# Designing a minibinder against the toxin RelE

The target is the addiction module toxin RelE from the PVC group.

Target sequence: MRIIKEAMLHNAALRHPRARGWLVDWMLVVRSAHWTSFVDLKKVYSTADLVRVQSGRNVVVFNACGNAFRLIVAIHFNRKIAYTLCFLTHAEYSKNR

Starting binder sequence: QSAAERLGVAEILDEFSGVGFKIADDVVRENPGLSKEELIDIALARMRAYRKKNVKTPLGKMGERKMEQNDRAFFEAAVESALEEQRRRAQQ

In silico complex, binder last:
Amino acid sequence: MRIIKEAMLHNAALRHPRARGWLVDWMLVVRSAHWTSFVDLKKVYSTADLVRVQSGRNVVVFNACGNAFRLIVAIHFNRKIAYTLCFLTHAEYSKNR
Amino acid sequence: QSAAERLGVAEILDEFSGVGFKIADDVVRENPGLSKEELIDIALARMRAYRKKNVKTPLGKMGERKMEQNDRAFFEAAVESALEEQRRRAQQ
């Protein structure tokens, strides 16, 4: 898939150096991925959640480094685009931002 | 209840991505023979017009500002996706 806003991931790795390895691996996996649905994605990222937003569209929430971080991505399977939204600590994810 | 539903960014981006993909598809279809860069510039102009017309809610206004920071990166991908689909159909 094509990844959009890779600069956000680079900045996330600078803020959280312990997540760098996971983020690099995530980008490699996603770039080579041919997922046609969330079901295919969840076979690779078994702890990923599909979350419905107010407009009725979905985002995917990945658990990074166990439960330490969350990566939030809008995935457009038919367009093969992964739009990176934000990278949060567990505490940030639990807060209203 | 997820952080994505609580995060204004996810809601804003979801509204944008629907309109943005439609704009990219329309721009590519309507302008045969233009370069990717020309198509992106047209798409950016249409997105600016859309936001000017539809910026009347606090969520819409916040989402517009956030997406304006990233609009070019979005349309680089969305226009390329539309061009790839057009090329794929032409090969069938």
């Amino acid at each position: 898939m094509r990844i959009i806003k890779e600069a956000m991931l680079h900045n996330a790795a600078l803020r959280h150096p312990r997540a760098r390895g996971w983020l690099v691996d995530w980008m490699l996996v996603v770039r080579s991925a041919h997922w046609t649905s969330f079901v295919d994605l969840k076979k690779v990222y078994s702890t990923a959640d599909l979350v419905r937003v107010q407009s009725g569209r979905n985002v995917v929430v990945f658990n990074a480094c166990g439960n330490a971080f969350r990566l939030i991505v809008a995935i457009h399977f038919n367009r093969k685009i992964a739009y990176t939204l934000c990278f949060l600590t567990h505490a940030e994810y639990s807060k209203n931002r | 209840q997820s952080a994505a539903e609580r995060l204004g960014v996810a809601e804003i981006l979801d509204e944008f991505s629907g309109v943005g993909f439609k704009i990219a598809d329309d721009v590519v279809r309507e302008n045969p023979g233009l370069s990717k860069e020309e198509l992106i510039d047209i798409a950016l102009a249409r997105m600016r017009a859309y936001r000017k017309k539809n910026v009347k809610t606090p969520l819409g206004k916040m989402g517009e500002r956030k997406m304006e920071q990233n609009d070019r990166a979005f349309f680089e991908a969305a226009v390329e996706s539309a061009l790839e689909e057009q090329r794929r159909r032409a090969q069938q």

Nothing here comes from an experiment: all structures and effects on binding are model predictions.

## 1. Phe21Ser

What happens when the binder's first helix trades a ring for a hydroxyl, in Phe21Ser?

Result: The mutation is predicted to weaken binding. Phe21 rests against the target's His76, Arg79 and Ile81, whereas the serine variant cannot be placed reliably. This patch probably needs nonpolar cover, and the starting design remains the parent sequence.

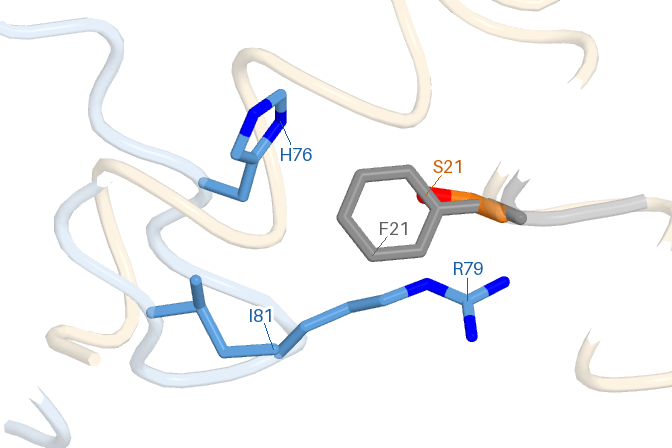
Phe21Ser laid onto the earlier pose, with the old side chain gray, the new one orange, and target His76, Arg79 and Ile81 blue. Throughout, dashed lines are the polar contacts of just the one model drawn; the discussion ignores those that don't recur across predictions.

## 2. Asp25Trp

One turn along, how does Asp25Trp fare?

Result: Computed binding goes down. Asp25 forms a salt bridge with target Arg79, and with tryptophan the model finds no dependable arrangement. Losing the charge pair is a likely cause, so aspartate stays.

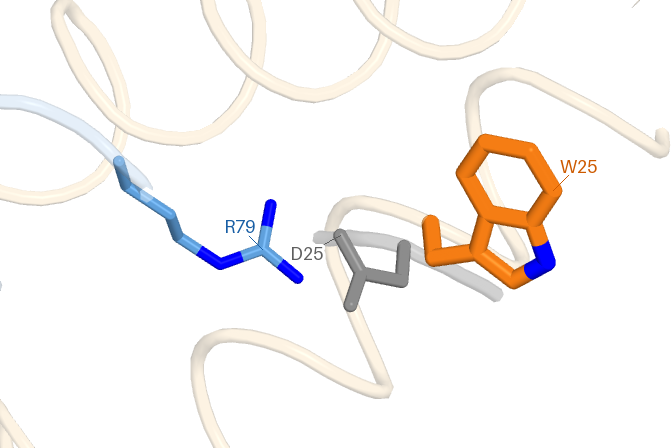
Asp25Trp beside target Arg79.

## 3. Asp14Ala

What about removing another first-helix charge, through Asp14Ala?

Result: The calculation strongly favors it, and this variant becomes the parent sequence. Asp14 forms a salt bridge with target Arg57, while alanine only grazes Arg57, Val59 and Leu85. The binder shifts: its Ala3 meets target Glu92, and its Arg6 hydrogen-bonds to the backbone of target Phe87, despite nearing the like-charged Arg15. Binder Glu80 leaves target Arg2. A small side chain may let the helix settle in a way that outweighs the lost bridge.

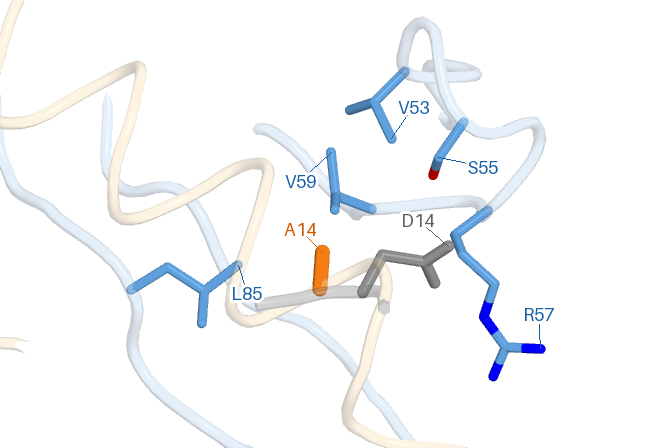
Asp14Ala among target Val53, Arg57, Val59 and Leu85.

## 4. Phe74Lys

Turning to the binder's third helix, what does Phe74Lys do?

Result: Computed binding drops sharply, so phenylalanine is retained. Phe74 lies against target Tyr83, and the lysine variant has no trustworthy placement. A flexible, charged side chain is presumably a poor substitute beside that aromatic ring.

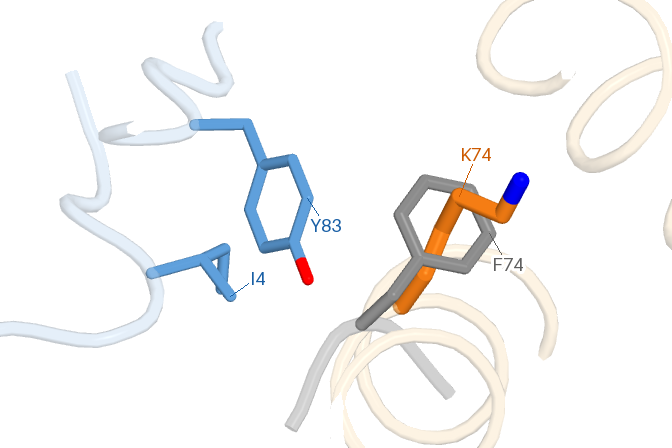
Phe74Lys near target Ile4 and Tyr83.

## 5. Leu13Trp

How does added bulk on the first helix play out in Leu13Trp?

Result: It is disfavored by the calculation, and leucine stays. Tryptophan keeps leucine's contacts with target Tyr83 and Leu85 and also reaches Lys5. The contacts alone do not explain the decline.

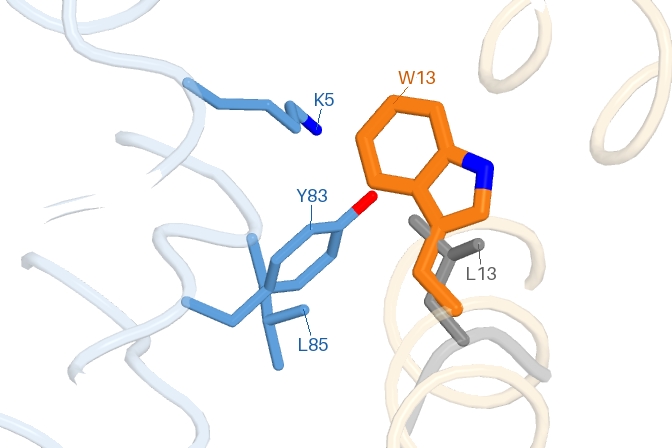
Leu13Trp with target Lys5, Tyr83 and Leu85.

## 6. Arg6Phe

Near the start of that helix, what follows from Arg6Phe?

Result: Binding is predicted to weaken greatly, so arginine is kept. Phenylalanine avoids the like-charge encounter with target Arg15 and touches Cys86 and Leu88, but forfeits the salt bridge to Glu92 and the hydrogen bond to the Phe87 backbone. Binder Ala10 also loses target Leu85. Arginine's polar links appear to be worth more than the new nonpolar contact.

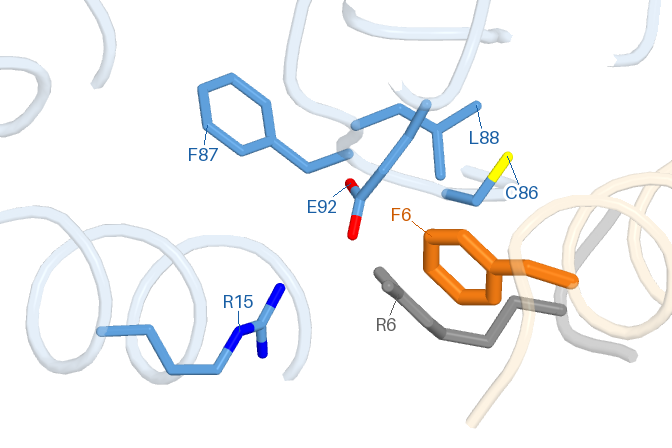
Arg6Phe amid target Arg15, Cys86, Phe87, Leu88 and Glu92.

## 7. Leu13Val and Asn70Tyr

What if Leu13Val on the first helix accompanies Asn70Tyr on the third?

Result: Computed binding falls, and neither is kept. Valine still touches target Tyr83 and Leu85. Tyrosine gives up asparagine's hydrogen bond to target Lys5, gaining packing against Tyr83 and a bond to the Leu85 backbone. Binder Ala73 meets target Lys5, while binder Ser17 loses its hydrogen bond to target His76. The lost bonds may matter, but neither mutation can be blamed alone.

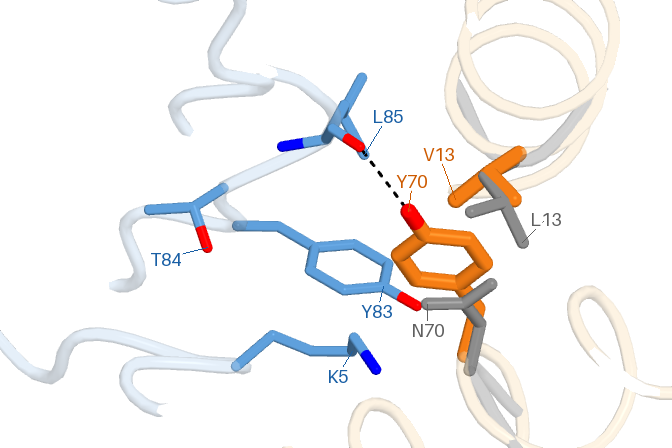
Asn70Tyr and Leu13Val with target Lys5, Tyr83 and Leu85.

## 8. Ala10Thr and Glu15Asp

Which way do two modest first-helix mutations, Ala10Thr and Glu15Asp, move the prediction?

Result: The calculation disfavors the pair, leaving the parent sequence unchanged. Threonine adds target Ile72 to alanine's contacts with Leu85 and Cys86. Aspartate stays against target Ser55 and now hydrogen-bonds to it. These apparent gains leave the outcome unexplained.

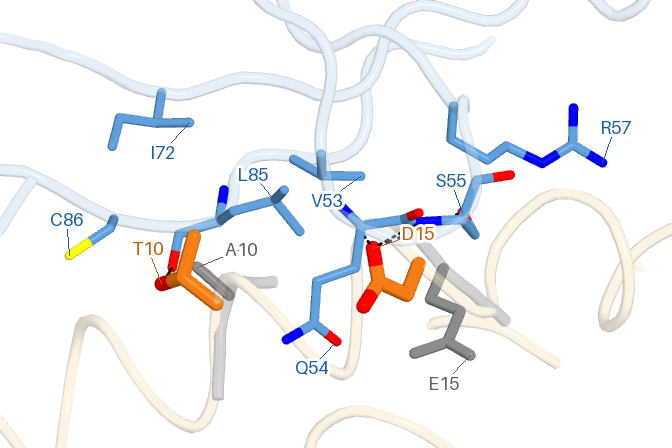
Glu15Asp and Ala10Thr with target Ser55, Ile72, Leu85 and Cys86.

## 9. Phe21Lys

Back at binder position 21, what is the effect of a positive charge, Phe21Lys?

Result: It is strongly disfavored by the calculation and set aside. The binder sits differently, and lysine finds no lasting partner in place of target His76, Arg79 and Ile81. Lost nonpolar cover and repulsion from Arg79 could both contribute.

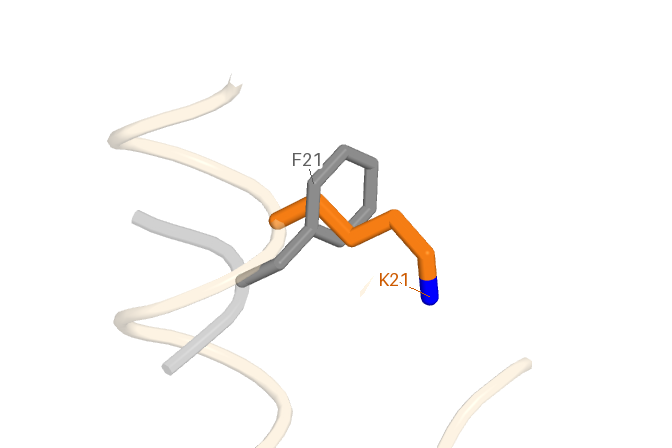
Phe21Lys, with the old binder laid onto the new pose and no target residue near enough to draw.

## 10. Ala14Ser and Ala73Ile

How do Ala14Ser on the first helix and Ala73Ile on the third fare together?

Result: They are predicted to weaken binding, so both alanines stay. Position 14 goes from light contact to a backbone hydrogen bond with target Arg57. Isoleucine leans on target Lys5, where alanine only skims Ile4 and Lys5. A polar group may suit position 14 poorly, which would fit the aspartate result, but this variant does not separate the mutations.

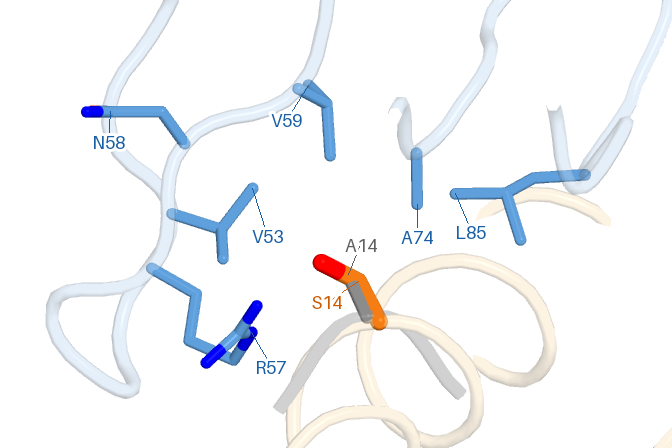
Ala14Ser among target Val53, Arg57, Val59 and Leu85.

## 11. Gly18Tyr

What happens when Gly18Tyr puts a ring midway along the first helix?

Result: Computed binding is about the same, and glycine remains. Tyrosine turns faint contact with target Arg57 and His76 into real packing. Binder Glu15 gains a salt bridge to that arginine and binder Ser17 settles against that histidine, but binder Leu13 loses target Leu85. The gains and the loss may cancel.

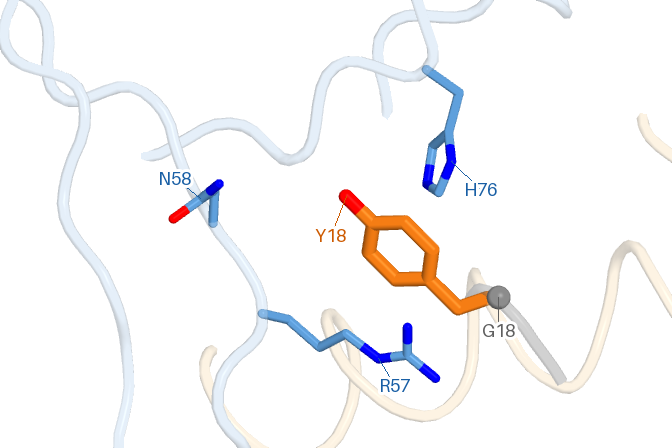
Gly18Tyr beside target Arg57, Asn58 and His76.

## 12. Phe74Asp

How does the third helix respond to a negative charge, Phe74Asp?

Result: Computed binding goes down steeply, and the variant is dropped. Aspartate still touches target Tyr83, hydrogen-bonds to it and forms a salt bridge with Lys5. However, binder Ser17 loses its bond to target His76, binder Asn70 loses packing against target Lys5, and binder Phe21 trades target Arg79 for Ile4. With either charge disfavored, position 74 seems to need a hydrophobic side chain.

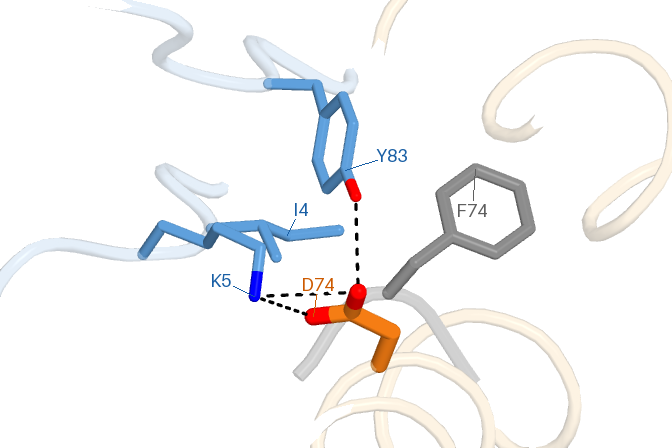
Phe74Asp with target Ile4, Lys5 and Tyr83.

## 13. Glu11Leu and Ser17Tyr

What comes of pairing Glu11Leu with Ser17Tyr on the first helix?

Result: Weaker binding is predicted, and neither carries forward. Leucine only brushes target Val53, which glutamate lies against, although binder Ala14 picks up that contact. Tyrosine replaces serine's hydrogen bond to target His76 with one to its backbone and spreads across Ala74, Ile75, His76 and Tyr83. The ring may crowd the site, but the individual effects are unresolved.

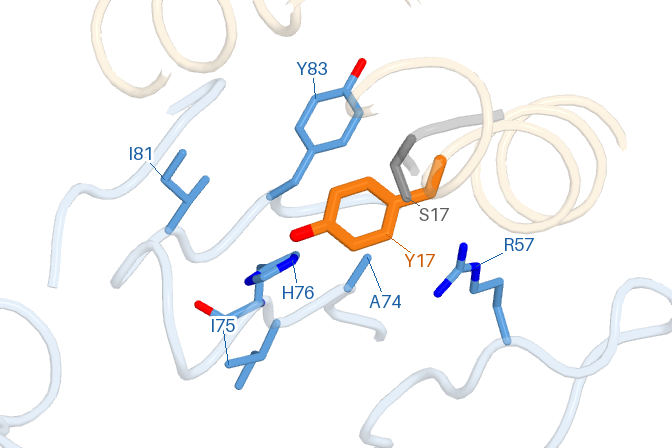
Ser17Tyr among target Ala74, Ile75, His76 and Tyr83.

## 14. Leu7Trp and Ser81Glu

And Leu7Trp on the first helix, combined with Ser81Glu on the third?

Result: The calculation shows no clear preference, so the parent sequence stands. Leucine touches target Leu88 and Asn96; tryptophan reaches Val53, Ile72, Tyr93, Asn96 and Arg97 and hydrogen-bonds to the Asn96 backbone. Glutamate forms a salt bridge with target Arg79, which serine hardly reaches, and binder Glu11 bonds to the backbone of target Gln54. Why these additions bring no predicted benefit is unclear.

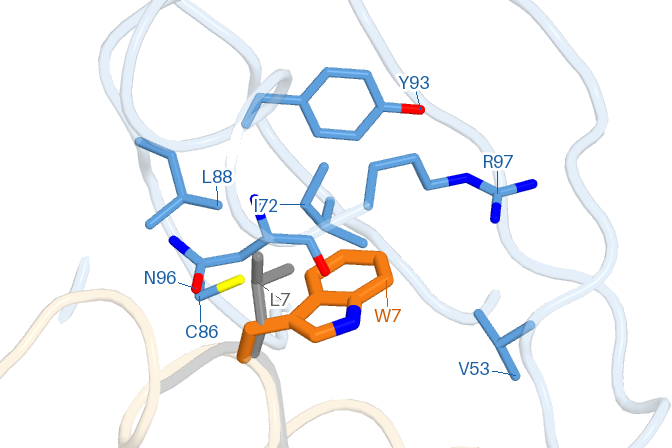
Leu7Trp with target Val53, Ile72, Leu88, Tyr93, Asn96 and Arg97.

## 15. Ala4Arg

What does Ala4Arg do near the binder's amino terminus?

Result: Predicted binding holds roughly level, and alanine is kept. Arginine lies against target Asn96, which alanine only grazes. This contact is probably too peripheral to matter much.

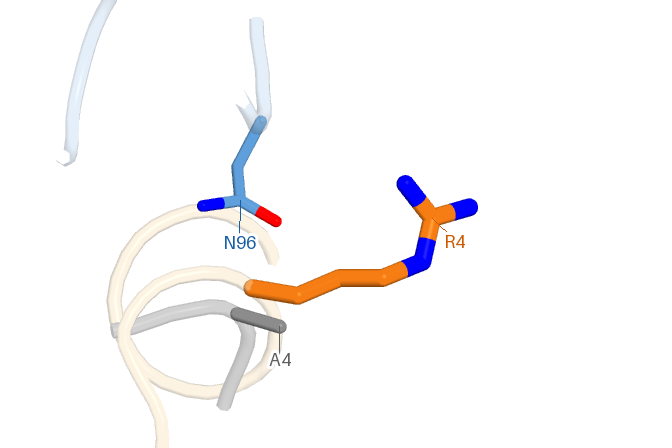
Ala4Arg beside target Asn96.

## 16. Lys66Val and Met67Ala

What if two third-helix neighbors are shortened, with Lys66Val and Met67Ala?

Result: Binding is predicted to strengthen greatly, and both join the parent sequence. Neither original residue holds a stable contact with the target. Valine now rests against target Lys5, and alanine lightly meets Tyr83. Binder Leu13 also gains target Lys5, while binder Glu15 leaves target Ser55. Replacing a positive charge near Lys5 with a nonpolar group may help, as may trimming methionine, but the credit belongs to the pair.

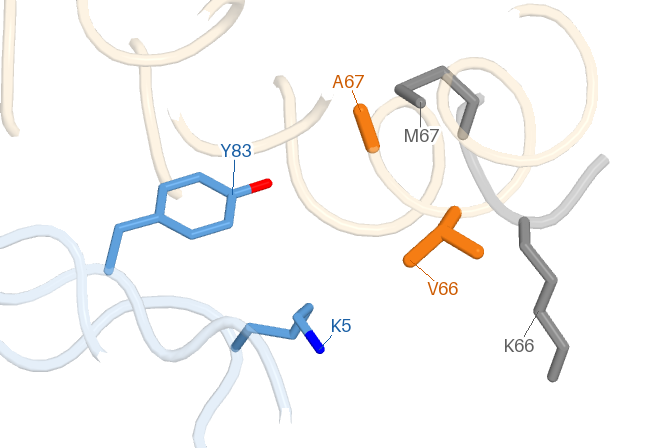
Lys66Val and Met67Ala with target Lys5 and Tyr83.

## 17. Phe21Val

How does a small, branched side chain fare on the first helix, in Phe21Val?

Result: Computed binding goes up, and the mutation is kept. Valine retains target His76 and Arg79 but releases Ile81. Binder Phe74 now reaches target Ile4 and Ile81, and binder Ser81 hydrogen-bonds to the backbone of target Arg79, while binder Leu13 loses target Lys5. Unlike serine or lysine, valine keeps the site hydrophobic, and being smaller than phenylalanine it may let the third helix approach.

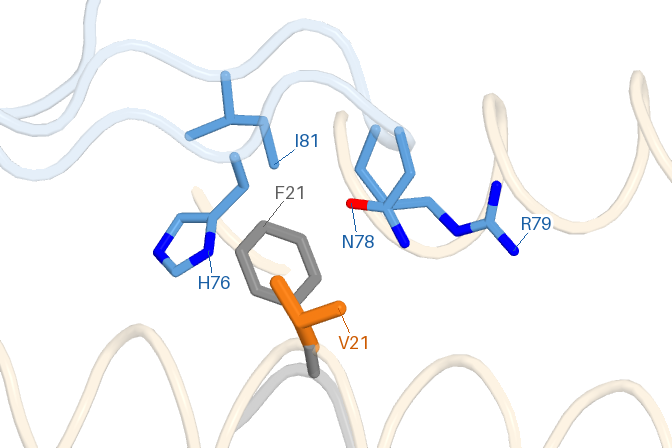
Phe21Val with target His76, Asn78, Arg79 and Ile81.

## What this target wants from a binder

The best design carries Asp14Ala, Phe21Val, Lys66Val and Met67Ala. The calculation strongly favors it over the start and models its interface with confidence.

Final sequence: QSAAERLGVAEILAEFSGVGVKIADDVVRENPGLSKEELIDIALARMRAYRKKNVKTPLGKMGERVAEQNDRAFFEAAVESALEEQRRRAQQ

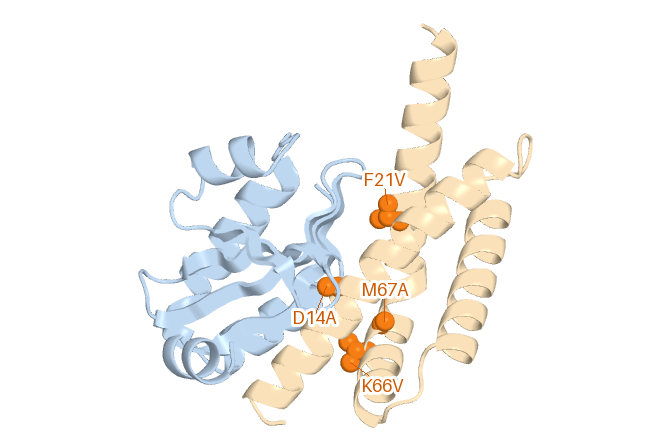
The final complex, with the target pale blue, the binder pale orange and side chains that differ from the start as orange spheres.

The predictions favor a hydrophobic center built from the binder's first and third helices. Phe74 covers target Ile4, Ile81 and Tyr83, and Leu13 covers target Tyr83 and Leu85. Compact nonpolar binder residues suit the surroundings: alanine at 10 and 14, valine at 21, and Val66 against target Lys5, together with Ala67.

Polar contacts complete the modelled interface. Binder Arg6 engages target Glu92 and the Phe87 backbone, and binder Asp25 pairs with target Arg79; an aromatic replacement for either is disfavored. The best design also has binder Ser17 hydrogen-bonded to target His76, and salt bridges from binder Glu15 and Glu85 to target Arg57 and Arg79, respectively.

The predictions argue against charge at binder position 74, serine or lysine at 21, aspartate at 14 and tryptophan at 13. Larger side chains at 4 or 18, or at 7 and 81 together, add contacts without clear computed gain, so fit appears to count for more than the amount of contact.